# A nanobody against restriction endonuclease R.IB: interface review

The starting design was a 119-residue nanobody (VHH) that lay across strands and helices of its target, the bacterial restriction endonuclease R.IB.

Target sequence: MLKKSENIGFQTEVSSKKFALNLGSDQKIFDFVITAGGVTYLIEANFYSTGGSKLNEIARSYIEIAQKISLCSGYKFVWITDGQGWRAAKNKLEEAYKSVKIYNLATLHCFVKELKNV

Starting nanobody: ELQLVESGGGLVQAGGSLTVSCAASGFTFRTILTGWSRQAPGKERELVAAIVANGSTGYADTVKGRFTISRDNAKNTLYLQMNSLKPEDTAMYYCAKLVITSYNPEFYWGQGTQVTVSG

Numbering runs sequentially along each chain and follows no antibody scheme. All structures and effects came from computation, not experiment.

CDR1 rested on target F10, F32 and L108, and CDR2 on target F32 and A45 to F47. CDR3 stretched from target I8 to the helix bearing L108, V112, L115 and K116, while the framework met target Q84 and L105. Each mutant carried nanobody edits made on the best design so far and was compared with it.

## CDR1, CDR2 and the helix-facing side of CDR3

The first mutant combined A53F, I100L and P105V. A53 had touched target F32, I100 target I8, F10 and I34, and P105 target V112, L115 and K116. Predicted affinity was essentially unchanged, and the starting design stayed. In a shifted pose, F53 added target T12 and D31, L100 kept only target F10, and V105 met target I34 and L115. Lost hydrogen bonds from binder R30 and N54 may have offset the new packing.

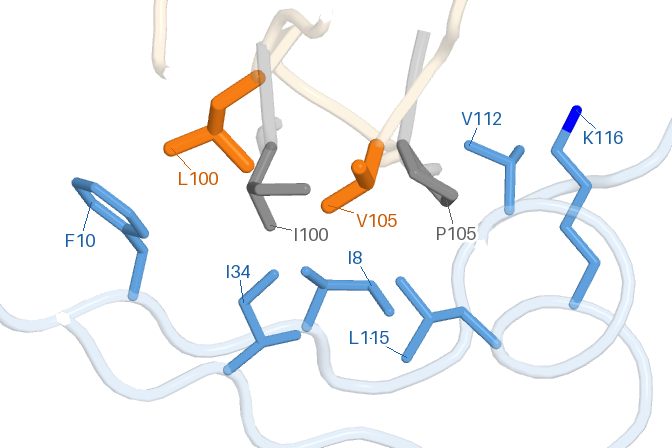
P105V and I100L near target I8, F10, I34, V112, L115 and K116, with old side chains gray, new ones orange and target residues blue. These views use one predicted model apiece and draw its polar contacts as dashes; the discussion ignores those that don't recur across predictions.

N54W and P105E replaced an asparagine bonded to the backbone of target A45 and the proline against the target helix. Predicted affinity decreased sharply. The complex could not be modelled reliably, but losing that bond or placing charge beside nonpolar helix residues were plausible costs.

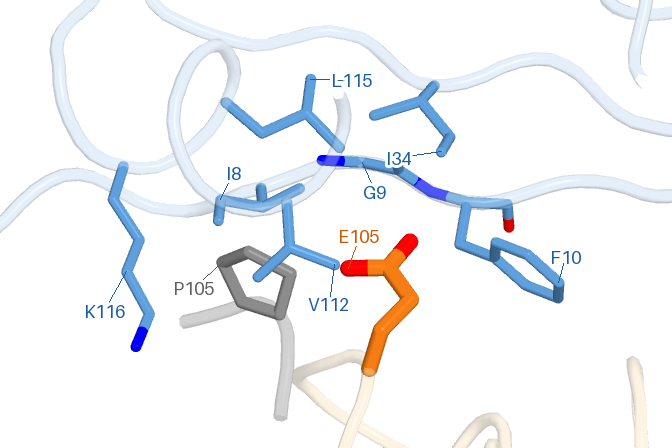
P105E, laid onto the earlier pose, near target I34, V112, L115 and K116.

R30K, T31I and L33K all fell in CDR1. R30 had bonded to the backbone of target I8 and leaned on its F10, T31 had grazed target F10 and F32, and L33 had met target L108. The calculation strongly disfavored this mutant. Its placement was uncertain; a lysine in a leucine-to-leucine contact may have been hard to accommodate.

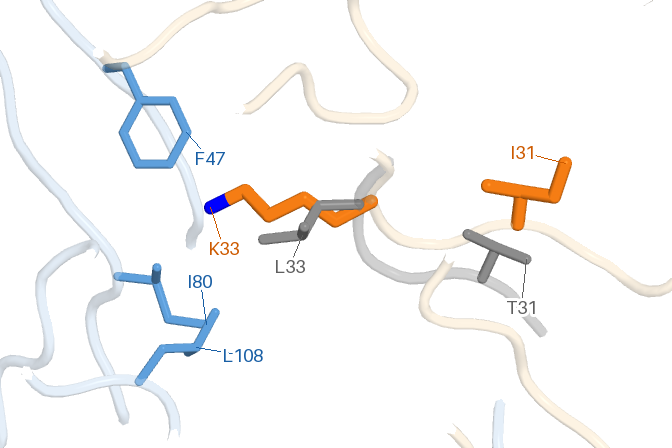
L33K and T31I, laid onto the earlier pose, with target F47, I80 and L108.

N54M and P105M put methionine at the positions that had contacted target A45 and the target helix. Predicted affinity decreased. No dependable pose emerged, though methionine, like tryptophan, cannot reproduce the hydrogen-bonding pattern of asparagine.

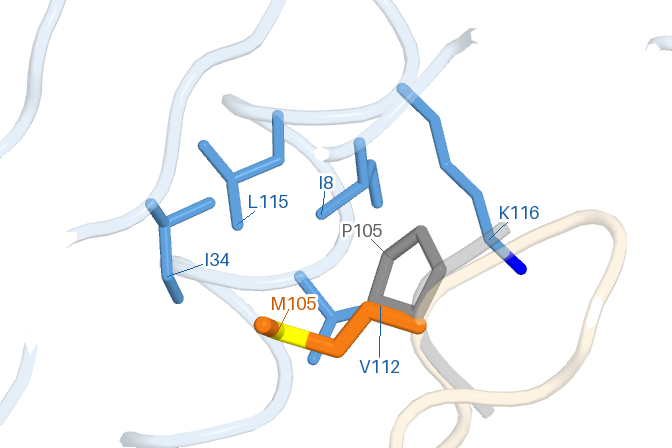
P105M with target I8, I34, V112, L115 and K116.

S56Y, L98I and Y103I came next. S56 had touched target N46 and bonded to the backbone of target F47, L98 had met target L108 and V112, and Y103 had brushed target S5 to I8. The result was a large decrease in predicted affinity. Without a trustworthy pose, crowding of the target strand by tyrosine remained a conjecture.

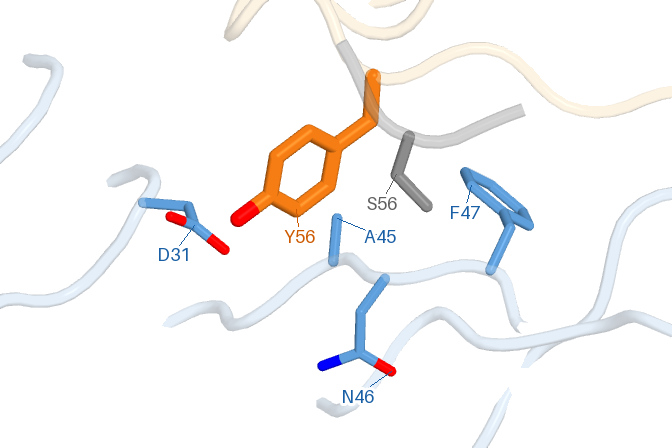
S56Y beside target D31, A45, N46 and F47.

S102E, Y103V and P105A altered CDR3, where S102 had shared a backbone hydrogen bond with target I8, Y103 had skimmed the same segment and P105 had lain on the target helix. Predicted affinity increased, and all three edits were carried forward. E102 kept the bond, V103 grazed target I8, and A105 touched target L115. Binder N104 now met target K116, and salt bridges joined binder D61 to target R87 and binder E106 to target K116. These gains perhaps outweighed packing lost by binder S56 and L98, though no single edit could be credited.

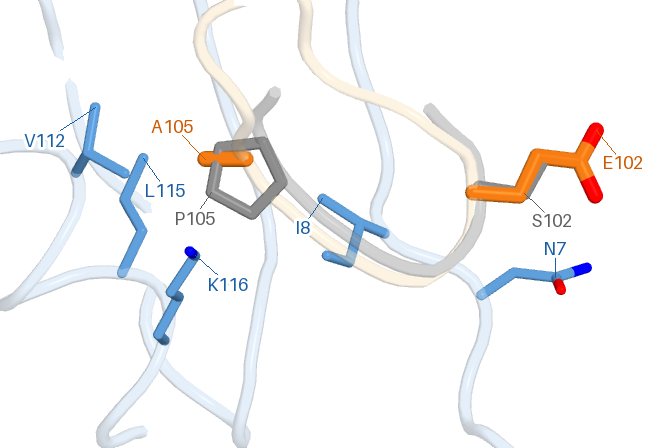
P105A and S102E with target N7, I8, V112, L115 and K116.

## Around target F47 and L105

I32V, A50Y and F107Y were combined. I32 had rested on target F10 and F32, A50 had just reached target F47 and L105, and F107 had covered target L108 and V112. Predicted affinity fell steeply. The binding mode was unresolved; tyrosine might have been too large at position 50 or too polar at 107, and valine offered less packing surface.

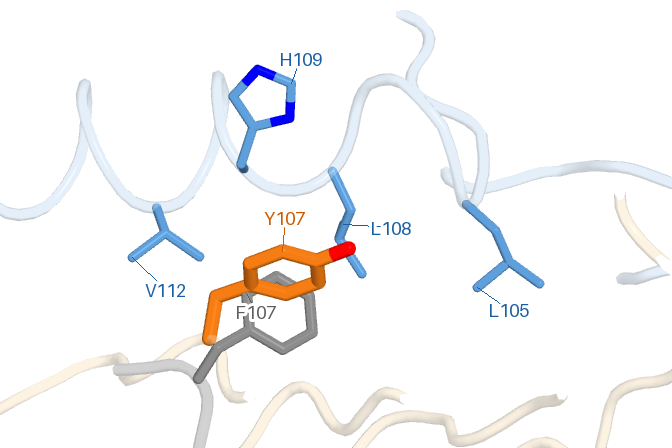
F107Y against target L105, L108, H109 and V112.

A50Y, beside target F47 and L105, was then paired with R30F and E102D, at positions that had both bonded to the backbone of target I8. This mutant was heavily disfavored by the calculation. It yielded no reliable structure, but phenylalanine lacks arginine's hydrogen-bond donors, and bulk at position 50 was again a suspect.

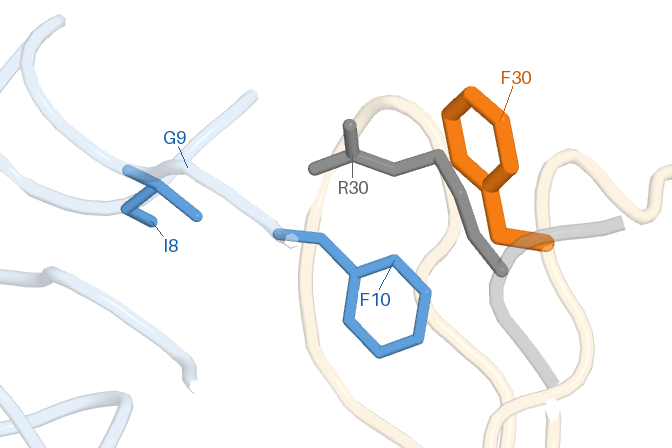
R30F with target I8, G9 and F10.

R30H, A50W and N104W changed residues that had lain by target I8 and F10, target F47 and L105, and target K116, respectively. A large decrease in predicted affinity followed. The pose was again uncertain. Every mutant with an aromatic residue at position 50 fared badly, suggesting limited room, although other edits always accompanied it.

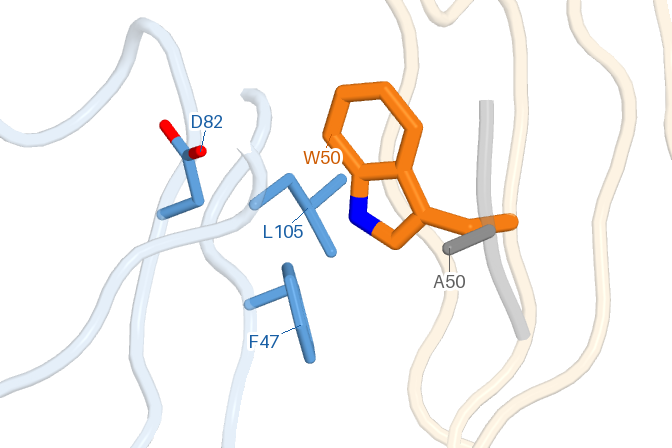
A50W near target F47, D82 and L105.

V52N and N104D replaced a valine seated among target F32, A45 and F47 and an asparagine touching target K116. Predicted affinity dropped greatly. No contacts could be assigned with confidence, but a polar amide would probably be poorly satisfied in that hydrophobic patch.

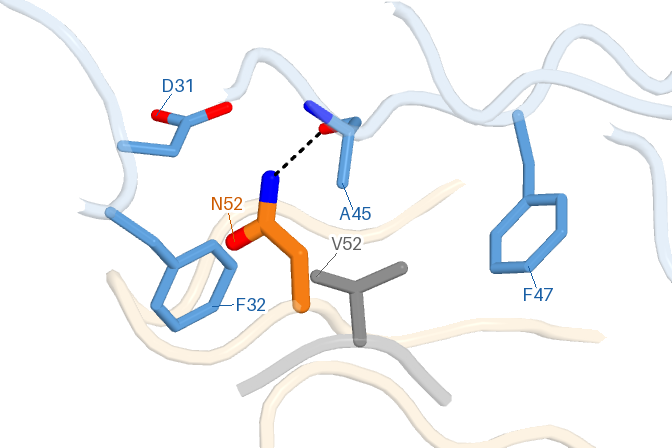
V52N among target D31, F32, A45 and F47.

## The strand surface around target F32

T34M, A53P and V103Y spanned the three CDRs. T34 had made no lasting target contact, A53 had touched target F32, and V103 had grazed target I8. The calculation favored this mutant, which became the best design so far. The pose shifted: P53 stayed on target F32, while Y103 lightly touched target I34 to A36. Binder R30 moved its backbone partner from target I8 to D31, binder I100 gained target F32, and binder L98 regained target L108. Binder R30 and I32 both left target F10. Closer seating on the strand may explain the gain, which belonged to the edits jointly.

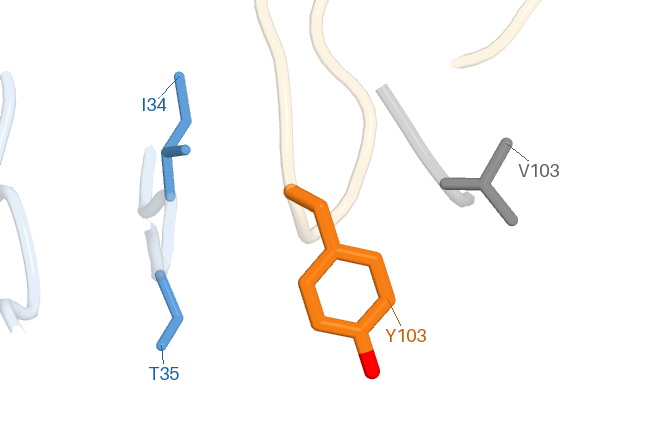
V103Y by target I34 and T35, with the old binder laid onto the new pose.

L33Y and S56T changed the leucine on target L108 and the serine that had touched target F47 and bonded to its backbone. Predicted affinity decreased markedly. The binder moved, leaving Y33 in glancing contact with target A45 and L108. T56 still touched target F47 but lacked the hydrogen bond, and binder R30 lost its bond to target D31. Added bulk at either site may have unseated the loops.

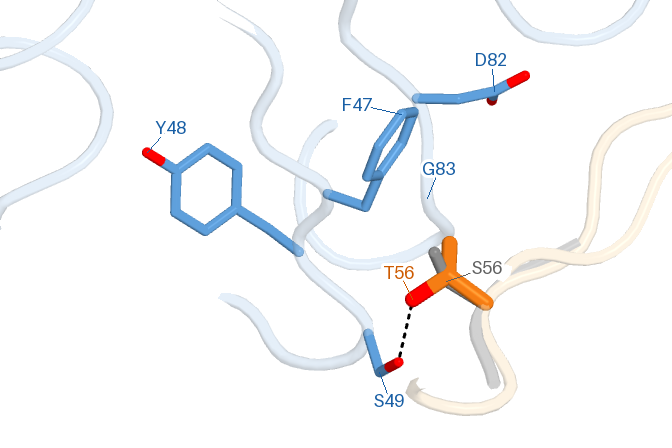
S56T near target F47, Y48, S49 and D82, with the old binder laid onto the new pose.

In the mutant with G26S, P53W and L98I, the glycine had lacked a steady target partner, the proline had met target F32 and the leucine target L108. It was strongly disfavored by the calculation. W53 added target T12 and I98 added target V112, while binder R30 returned from target D31 to I8 and binder N54 bonded to target A45 again. Binder A50 and S56 lost packing against target F47, so the shifted pose may have cost more than the new contacts supplied.

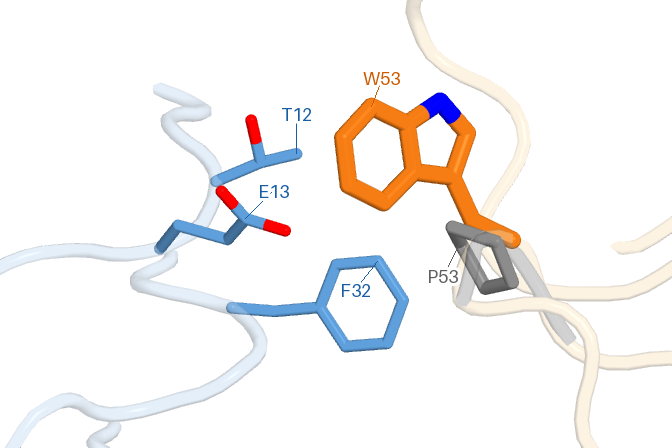
P53W near target T12, E13 and F32, with the old binder laid onto the new pose.

R30T, I100L and A105L followed. R30 had engaged target D31 and F32, I100 had rested on target F32 and I34, and A105 had skimmed target I34 and the helix. Predicted affinity was far lower. In an altered pose, T30 touched target S16 and F32, L100 target V14 and I34, and L105 target I34, F111, V112 and L115. The extra helix packing did not rescue the mutant; loss of the arginine's hydrogen bond was one possible cause.

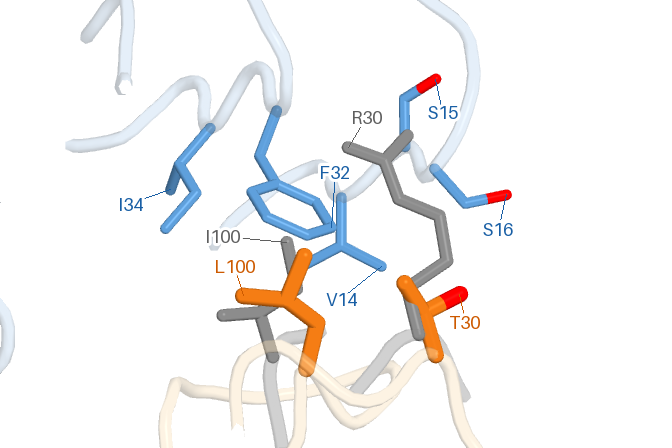
R30T and I100L near target V14, S16, F32 and I34, with the old binder laid onto the new pose.

F27W and I32R replaced a phenylalanine with no persistent target contact and an isoleucine lying on target F32. The calculation disfavored the pair by a wide margin. Neither new residue held a steady contact, and the displaced binder lost both the R30 bond to target D31 and the D61 salt bridge to target R87. Arginine was probably ill suited to this nonpolar surface.

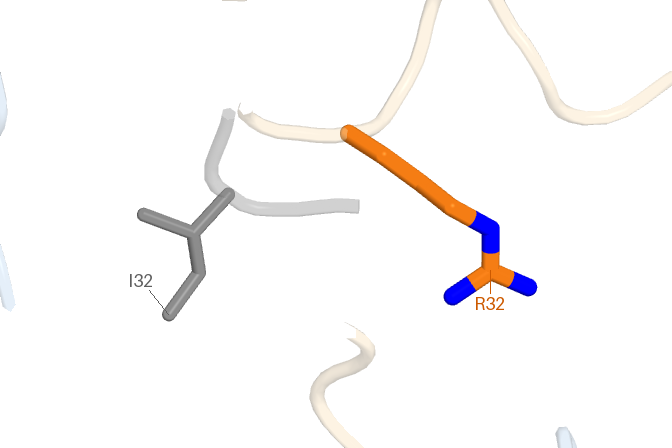
I32R, with the old binder laid onto the new pose and no target residue close enough to draw.

I32L and M34T changed that same isoleucine on target F32 and a methionine with no lasting target contact. Predicted affinity increased, and both edits were kept. L32 retained target F32 and also reached target I43, A45 and I80, while T34 had no steady partner. Binder A50 lost its packing on target F47, and binder D61 its salt bridge. Leucine branches farther from the backbone and may have fitted this hydrophobic patch better, though an indirect effect of M34T could not be excluded.

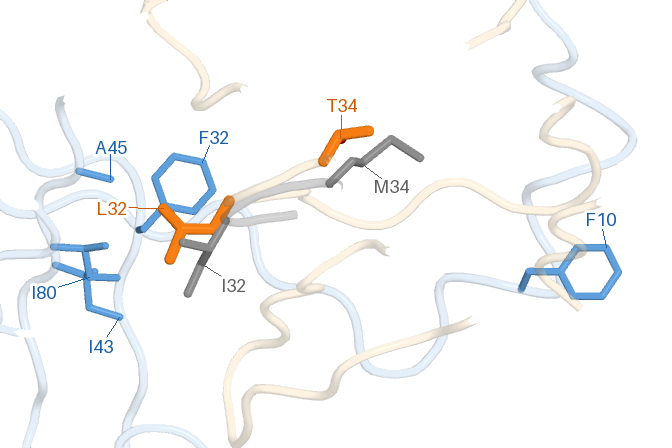
I32L and M34T with target F10, F32, I43, A45 and I80.

F29S, R30T and E102I were made together. F29 had had no stable target contact, R30 had engaged target D31 and F32, and E102 had formed a salt bridge with target K17 and a backbone bond with target T35. Predicted affinity decreased sharply. The binder shifted so that T30 touched target F10 and I102 paired with the backbone of target I8, and binder L32 left target I43, A45 and I80. The two charged residues may have helped hold the previous pose.

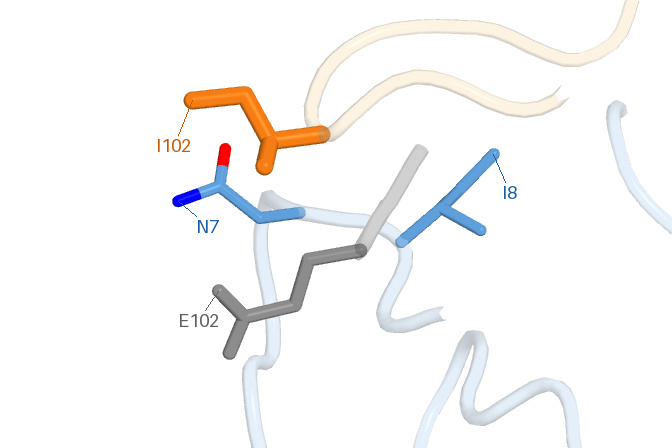
E102I near target N7 and I8, with the old binder laid onto the new pose.

## The whole interface

The best design overall was the mutant produced by I32L and M34T, with predicted affinity far above that of the start. Positions 34 and 103 had returned to their starting residues, leaving I32L, A53P, S102E and P105A as the net edits.

Final nanobody: ELQLVESGGGLVQAGGSLTVSCAASGFTFRTLLTGWSRQAPGKERELVAAIVPNGSTGYADTVKGRFTISRDNAKNTLYLQMNSLKPEDTAMYYCAKLVITEYNAEFYWGQGTQVTVSG

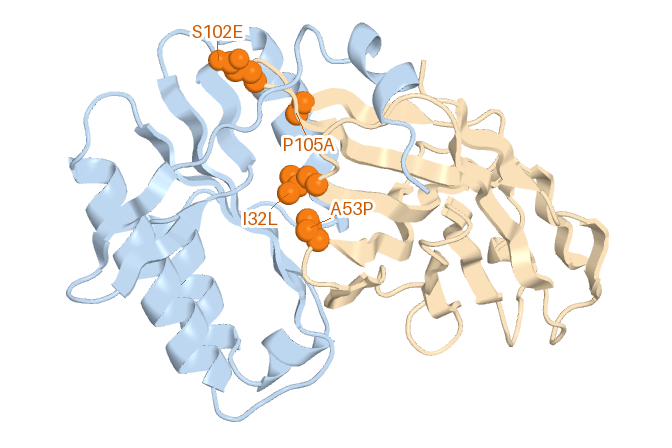
The final complex, with the target pale blue, the binder pale orange and side chains that differ from the start as orange spheres.

In this confidently modelled interface, the predictions favored hydrophobic coverage of two target surfaces. On the strands, binder L32 reached target F32, I43, A45 and I80, supported by compact nonpolar residues at binder 52, 53 and 100. On the helix, binder L33, L47, L98 and F107 covered target L105, L108 and V112.

Around this core, the calculation favored polar anchors: binder R30 and S56 bonded to the backbones of target D31 and F47, and binder E102 and E106 paired with target K17 and K116. Binder E102 also shared a backbone bond with target T35. Alanine sufficed at binder 50 and 105.

The predictions disfavored mutants that put charged or polar residues at binder 32, 33 or 52, enlarged 50 or 56, or replaced R30. Because edits always came in groups, these preferences remained inferences. Extra contacts alone were a poor guide, and the most favored pose kept the binder seated on target F32 and F47 with its polar anchors intact.